The target is a DUF3783 domain-containing protein from Ruthenibacterium: MKAHITSTPPTALCYGVSDDVKAVLREQEIVMKEIRPDELGCEVGSFLGRGRTRTGAPAVPPTESLLLMADFSRAQMNRLLDALRAAQAAVDFKAVLTPTNRDWTVADLMKELARERAAMQGRVEA

The starting design is an 87-residue minibinder: QIDLRKYLGIYQFGPDPDEETLRRYKPAAEERLRARGVEIDASRPPYLSLEDPSVLIFPAFRDGEFPLVLVDISRPPEEIEIEIARR

In silico complex, binder last:
């Protein structure tokens, strides 16, 4: 039984993730593609076969891990997130590929996620 | 008051909000933000929380800082409460 349309299968783009995360992805039958440190200057969409943009990678690669979910349904996302929690498979940054961010470089995406984390770990004003 | 941060888990980019949601909630949030000196940053896209899609997040700025504005969209726009998260 397929989703309501015939579409690209869900793909997880991963940078620096643990073997525990990879095992969860394998159990969920999710296609995984690894992003190497020298590829952080590529646009996130390039890992899905939409051309490739090469730019400089950061001199000091981020130490944080990234799980970027492409072409997931809401149900597929929830199932993966639940499985990662159940397995205690930690990932520093999680994101969904959107029309808005697909042309960002991986490095720029991770910079914005770090800004989000810093804000959320600080103060909350009512 | 509800502490929205307790329900977000790890803060990450979720899906893009639909246009109707933005039409309804962006002006309501801006009205509440005016007295706080917070401006929604048009150069950074809003997003739904990955962990809780009832939370709409607007990147913003105030006095050289880049806070996040969190809006509970499970409530109608006239009844929203907002939270401002910042370093």
């Amino acid at each position: 039984m397929k989703a309501h349309i015939t579409s690209t299968p869900p793909t997880a783009l991963c940078y620096g993730v643990s073997d525990d995360v990879k095992a969860v992805l394998r159990e969920q039958e999710i296609v995984m593609k690894e992003i190497r440190p020298d590829e952080l200057g590529c646009e996130v969409g390039s890992f899905l076969g939409r051309g490739r943009t090469r730019t400089g990678a950061p001199a000091v690669p981020p130490t944080e891990s990234l799980l970027l979910m492409a072409d997931f349904s809401r149900a597929q996302m929830n199932r993966l997130l639940d499985a990662l929690r159940a397995a205690q498979a930690a990932v520093d940054f999680k994101a969904v590929l959107t029309p808005t961010n697909r042309d960002w470089t991986v490095a720029d995406l991770m910079k914005e996620l770090a800004r989000e984390r810093a804000a959320m770990q600080g103060r909350v004003e009512a | 008051q509800i502490d929205l941060r307790k329900y977000l888990g790890i803060y990450q980019f979720g899906p893009d909000p639909d246009e109707e949601t933005l039409r309804r909630y962006k002006p309501a949030a801006e009205e509440r933000l005016r007295a706080r000196g917070v401006e929604i940053d048009a150069s950074r896209p809003p997003y739904l929380s990955l962990e809780d899609p009832s939370v709409l997040i607007f990147p913003a700025f105030r006095d050289g800082e880049f806070p996040l504005v969190l809006v509970d969209i499970s409530r109608p726009p006239e009844e929203i409460e907002i939270e401002i998260a910042r370093r």

The site combines the target's strand around Lys94 to Val96, a loop carrying Thr98, helical residues from Leu109 to Gln121, and the C-terminal strand at Arg123 to Glu125. Target Met69 and Leu81 offer further nonpolar surface. All structures and binding outcomes here are a computational model's predictions rather than observations. Each trial changes the binder and is compared with the reference, the best design up to that point.

## Trial 1

What does Ile82Leu do in the binder's fifth strand?

It ranks about the same, so the reference stays. Isoleucine only grazes target Glu125 and Ala126, and leucine makes no lasting contact. Binder Leu8 gains packing against target Val124, with no evident benefit.

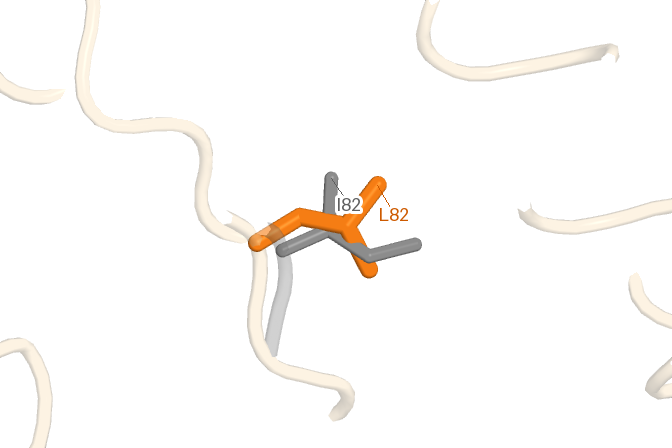
Ile82Leu, with the old side chain gray and the new one orange; target residues, blue in close-ups, are too distant to appear here. Here and below, any dashes link polar atoms that lie close in one sampled model; the description keeps to bonds found in a majority of the models.

## Trial 2

Does lengthening an acidic loop residue with Asp16Glu matter?

The predicted effect is neutral, and the change is dropped. Aspartate already rests against target Thr98 and hydrogen-bonds to Thr100. Glutamate adds hydrogen bonds to Thr98 and the Thr100 backbone, but either carboxylate seems to suit these threonines.

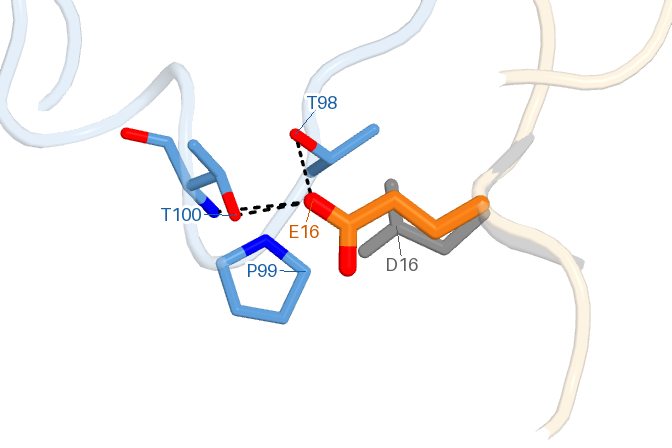
Asp16Glu beside target Thr98, Pro99 and Thr100.

## Trial 3

How do Phe13Glu in the first strand and Arg36Phe in the first helix fare together?

The pair ranks worse, and the binder cannot be placed reliably. Binder Phe13 normally lies against target Ala95, Trp104, Leu109, Glu112 and Leu113, a largely nonpolar setting that probably disfavors a carboxylate. Phenylalanine also cannot reproduce binder Arg36's hydrogen bond to the backbone of target Ala126. Either change could be responsible.

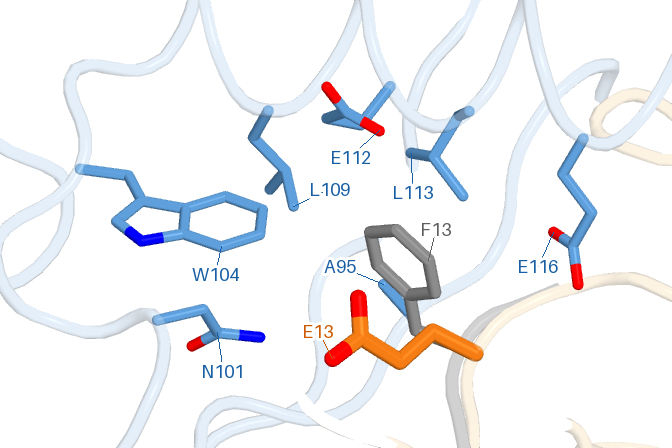
Phe13Glu laid onto the reference pose, near target Trp104, Leu109, Glu112 and Leu113.

## Trial 4

What follows from Ala85Leu and Arg86Glu, neighbors in the fifth strand?

The variant scores below the reference and has no dependable pose. Binder Ala85 sits against target Met120, where leucine may be too large. Binder Arg86 pairs its backbone with target Arg123 and forms a salt bridge with Glu125. Reversing its charge could relieve repulsion from the former but introduce it with the latter.

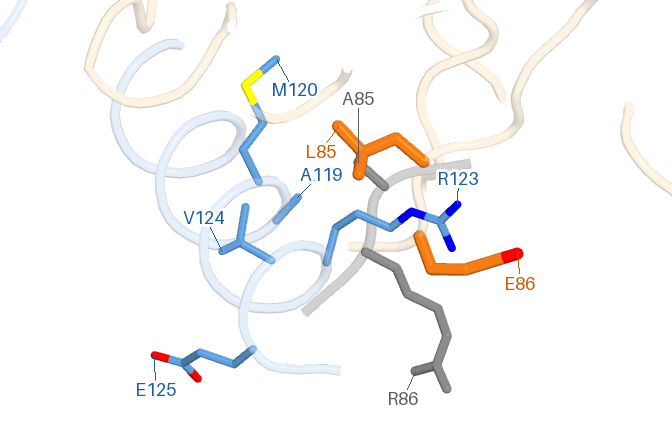
Ala85Leu and Arg86Glu with target Met120, Arg123 and Glu125.

## Trial 5

What is the effect of Pro67Ala in the fourth strand?

The predicted effect is positive, and this variant becomes the reference. Neither residue holds a contact with the target. Elsewhere, binder Tyr11 gains a backbone hydrogen bond with target Lys94, and binder Phe66 settles against target Ala119. Proline restricts the backbone and lacks an amide hydrogen, so alanine may help indirectly by allowing a more regular strand.

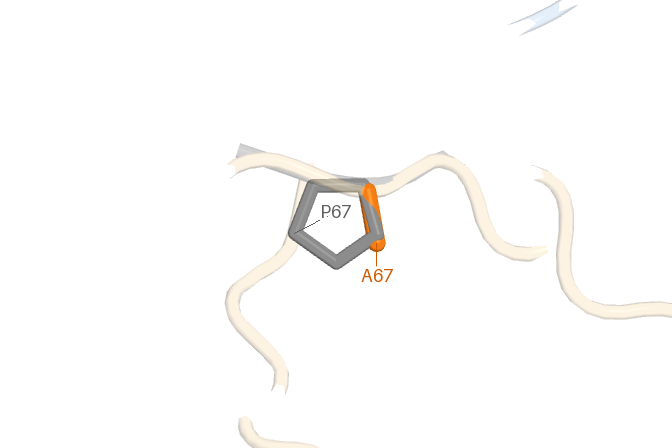
Pro67Ala, with no target residue near enough to draw.

## Trial 6

How does the design respond to Phe13Tyr with Asp16His?

It ranks worse. Tyrosine keeps the backbone bonds to target Lys94 and Val96, but its packing shrinks to Trp104, suggesting that the hydroxyl fits this pocket poorly. Histidine still touches target Thr98 but loses aspartate's hydrogen bonds to Thr98 and Thr100. Binder Pro45 also leaves target Trp104. Both changes may contribute.

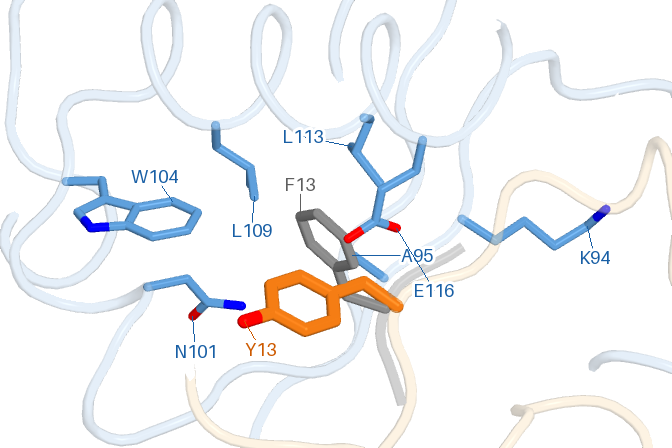
Phe13Tyr among target Ala95, Trp104, Leu109 and Leu113.

## Trial 7

What happens with Leu50Gln in a loop and Phe66Trp in the fourth strand?

The predicted effect is strongly negative, and no trustworthy pose emerges. In the reference, binder Leu50 nestles against target Met69, Leu81 and Lys94, while binder Phe66 covers target Arg115 and Ala119. A polar amide may suit the first patch poorly, and tryptophan may crowd the second.

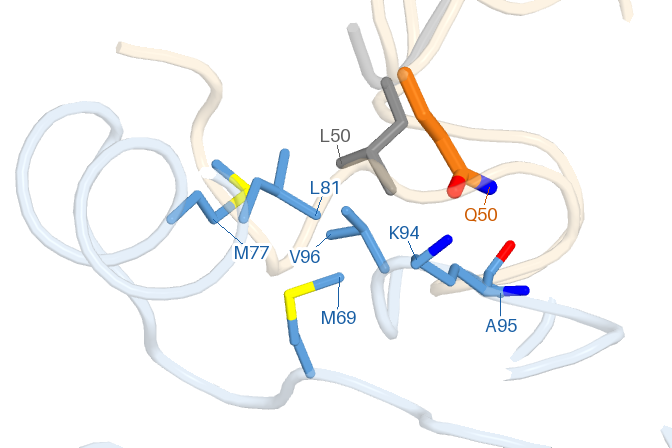
Leu50Gln laid onto the reference pose, near target Met69, Met77, Leu81 and Lys94.

## Trial 8

Where do Glu83Asp in the fifth strand and Arg87Tyr at the C-terminus leave the design?

It scores below the reference. Aspartate forms a salt bridge with target Arg123 where glutamate has no stable partner, and tyrosine extends arginine's packing on target Ala118 to Ala119. These apparent gains do not explain the result.

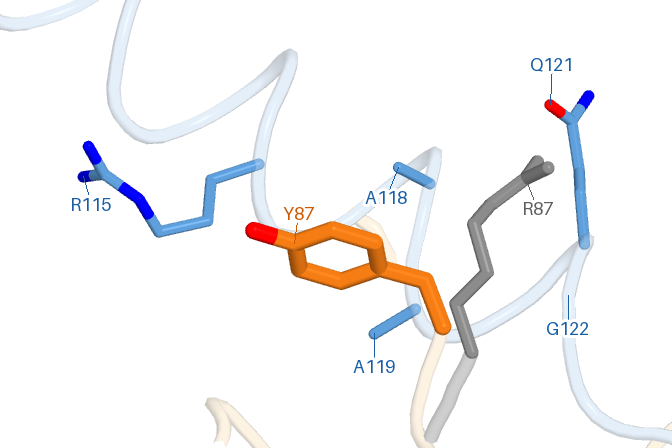
Arg87Tyr near target Arg115, Ala118 and Ala119.

## Trial 9

What does removing a loop's positive charge with Arg44Asn do?

The variant ranks far worse, and its placement is uncertain. Binder Arg44 lies against the like-charged target Arg115 but also forms a salt bridge with target Glu112. That bridge and the packing probably outweigh the repulsion, and short, neutral asparagine is unlikely to replace them.

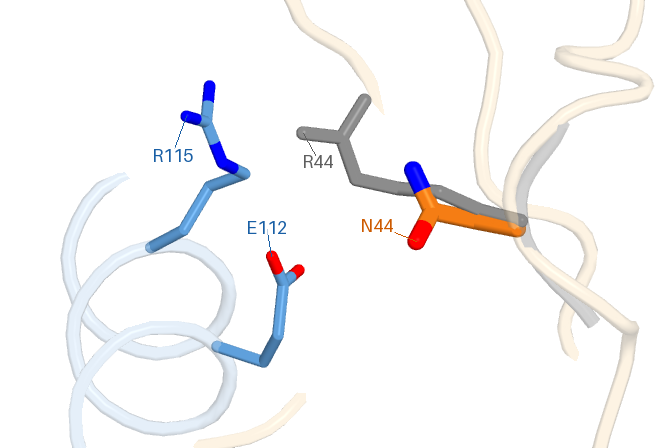
Arg44Asn laid onto the reference pose, beside target Glu112 and Arg115.

## Trial 10

How do Leu4Gln and Arg87Pro, at opposite ends of the binder, perform?

Together they score above the reference, and both are carried forward. Glutamine reaches target Val124, whereas leucine has no consistent contact. Proline touches target Ala119 as well as Ala118, small side chains that may suit its compact ring. Binder Tyr7 and Ala85 gain packing on target Met120 and Ala119, respectively, although binder Arg86 nears the like-charged target Arg123. Neither change can be credited alone.

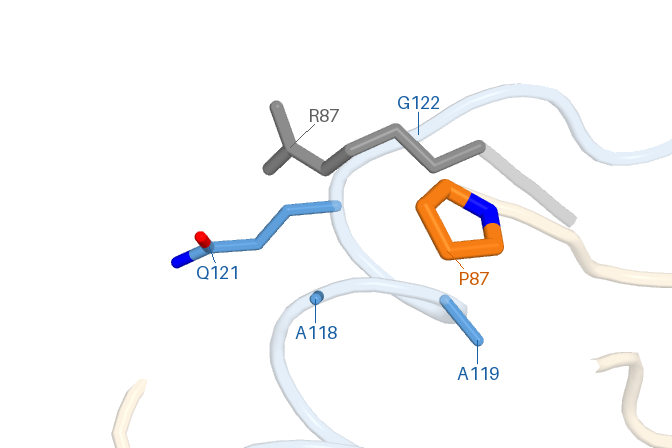
Arg87Pro with target Ala118, Ala119, Gln121 and Gly122.

## Trial 11

What comes of Tyr11Arg in the first strand and Gly14Val in the following loop?

The pair scores far below the reference. Arginine loses tyrosine's packing on target Phe93 and Arg117 and its backbone bond to Lys94. Glycine skims target Val96 and Thr98, and valine only Thr98. Binder Phe13 also loses its backbone bond to target Lys94, and binder Asp16 releases target Thr98, suggesting that this whole segment loosens.

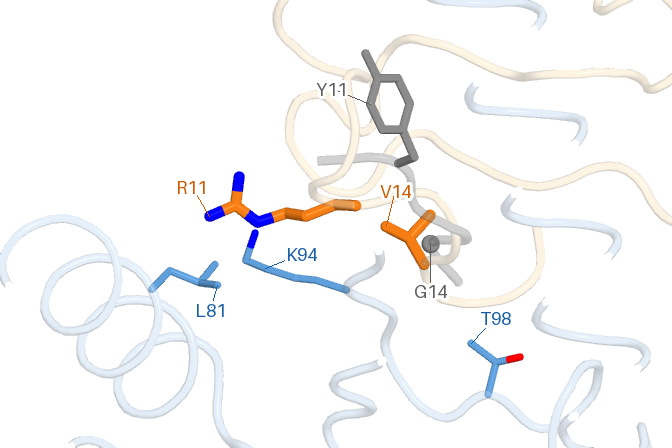
Tyr11Arg and Gly14Val, with the old binder laid onto the new pose, near target Leu81, Lys94 and Thr98.

## Trial 12

How does Ile82Leu behave in the present reference?

It again ranks level and is not kept. Leucine brushes target Ala126, where isoleucine also brushes Glu125, and binder Arg36 gains a salt bridge with target Glu125. The position seems too peripheral for such a similar side chain to matter.

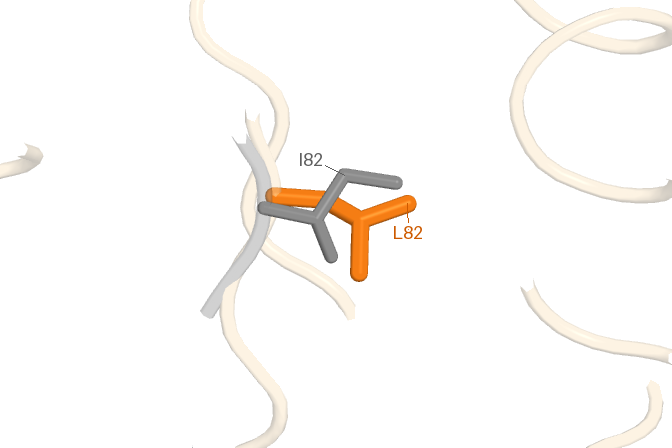
Ile82Leu, with no target residue within drawing distance.

## Trial 13

What is the result of Leu50Trp with Glu83Asn?

The predicted effect is negative. Tryptophan retains target Leu81 and the backbone's bond to Arg74, but trades Met69 and Lys94 for Met77 and Val96. Asparagine keeps target Val124 and adds Glu125. Although binder Ile10 gains target Leu81, binder Phe13 loses its bond to target Lys94 and binder Asp16 leaves target Thr98. The bulky indole may displace that segment, though its effect is not isolated.

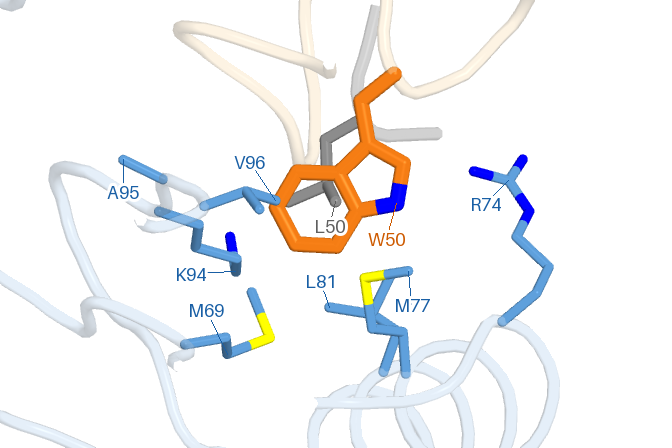
Leu50Trp among target Met69, Met77, Leu81, Lys94 and Val96.

## Trial 14

How do Arg36Ala and Phe66Leu compare with the reference?

They rank far worse, leaving no reliable pose. Alanine cannot supply arginine's hydrogen bond to the backbone of target Ala126, and leucine may cover target Arg115 and Ala119 less well than an aromatic ring. Which loss matters more is unresolved.

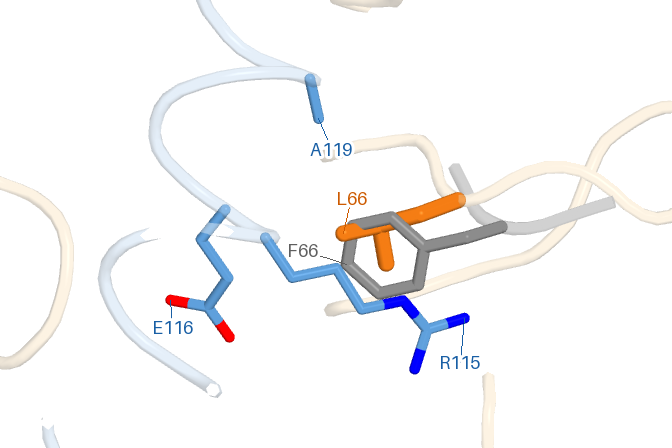
Phe66Leu beside target Arg115, Glu116 and Ala119.

## Trial 15

What do Gly14Arg and, in the third strand, Arg62Lys do?

Their predicted effect is strongly negative. Arginine at 14, like glycine, touches the target only lightly around Val96 and Thr98, while lysine at 62 loses the salt bridge with target Glu125. The binder shifts, and its Gln4, Tyr7 and Gln12 lose contacts with target Val124, Met120 and Glu116, respectively. Added bulk at 14 or shorter reach at 62 could be the cause.

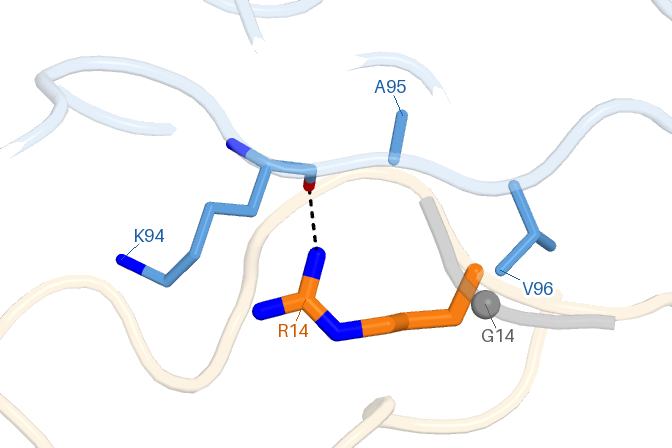
Gly14Arg near target Lys94, Ala95 and Val96.

## Trial 16

What does Tyr11Gly do in the first strand?

It ranks far better and becomes the reference. Glycine gives up the packing on target Phe93 and Arg117 but keeps the backbone hydrogen bond with Lys94. A large side chain here may hinder close strand pairing, which would also fit the earlier variant containing Tyr11Arg. The contacts alone do not account for the gain.

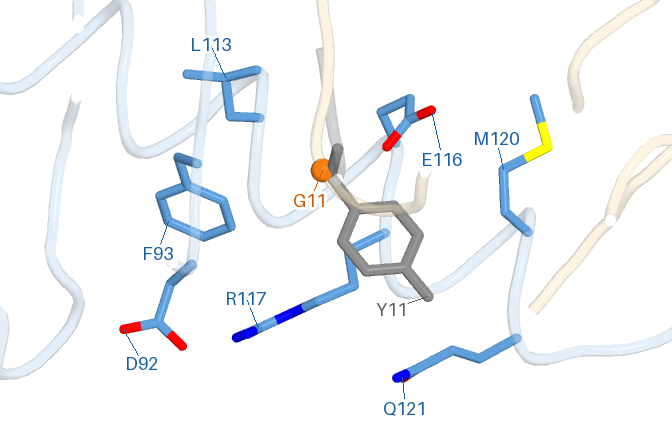
Tyr11Gly with target Asp92, Phe93, Arg117 and Met120.

## Trial 17

How does Asp16Glu fare alongside Glu83Leu?

The pair scores above the reference and is kept. Glutamate preserves hydrogen bonds to target Thr98 and Thr100, though not to the latter's backbone. Leucine extends the packing on target Val124 to Ala126. Binder Gly9, Gln12 and Pro15 gain contacts with target Gln121, Glu116 and Val96, respectively, while contacts with target Arg74 and binder Arg86's salt bridge disappear. Asp16Glu alone is neutral in trial 2, hinting that nonpolar leucine helps, but the background differs.

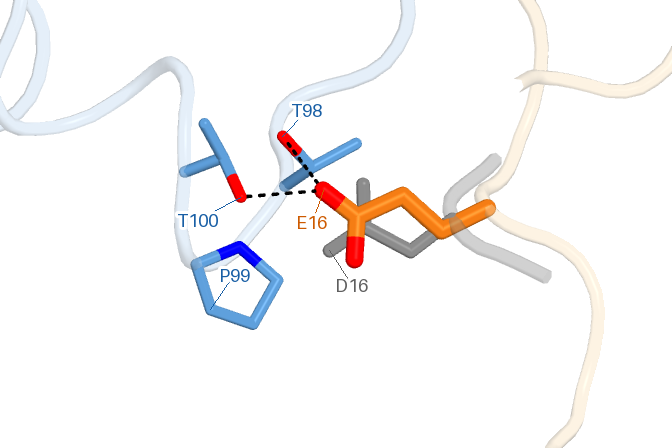
Asp16Glu next to target Thr98, Pro99 and Thr100.

## What this target wants

The best design combines Leu4Gln, Tyr11Gly, Asp16Glu, Pro67Ala, Glu83Leu and Arg87Pro. It ranks far better than the start, and its interface is predicted with confidence.

Its sequence is: QIDQRKYLGIGQFGPEPDEETLRRYKPAAEERLRARGVEIDASRPPYLSLEDPSVLIFPAFRDGEFALVLVDISRPPEEIEILIARP

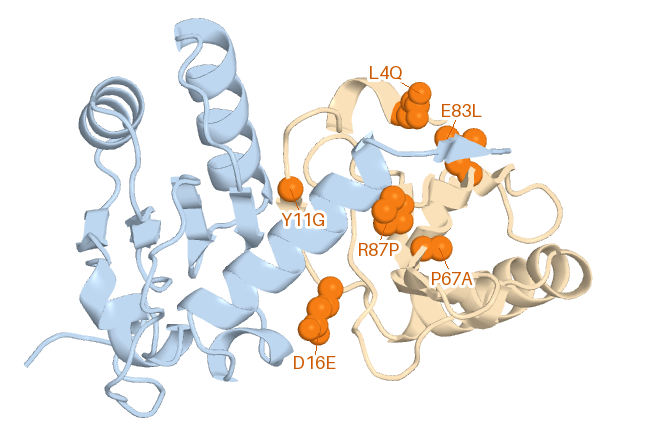
The final complex, with the target pale blue, the binder pale orange and side chains that differ from the start as orange spheres.

The predictions favor backbone pairing with both target strands: binder Gly11 and Phe13 along target Asp92, Lys94 and Val96, and binder Ile84 and Arg86 along target Glu125 and Arg123. Single changes give the clearest preferences: glycine over tyrosine at binder position 11, alanine over proline at 67, and arginine at 44 facing target Glu112.

Paired changes suggest, less firmly, keeping binder Phe13 in the pocket by target Leu109 and Leu113, binder Leu50 against target Met69 and Leu81, and binder Phe66 over target Arg115 and Ala119. They also favor an acid at 16 for the target's threonines, arginines at 36 and 62 and leucine at 83 for its C-terminal segment, and glutamine at 4 together with proline at 87. The predictions caution against polar side chains at binder positions 13 and 50, extra bulk at 11, 14, 50 and 85, and charge reversal at 86.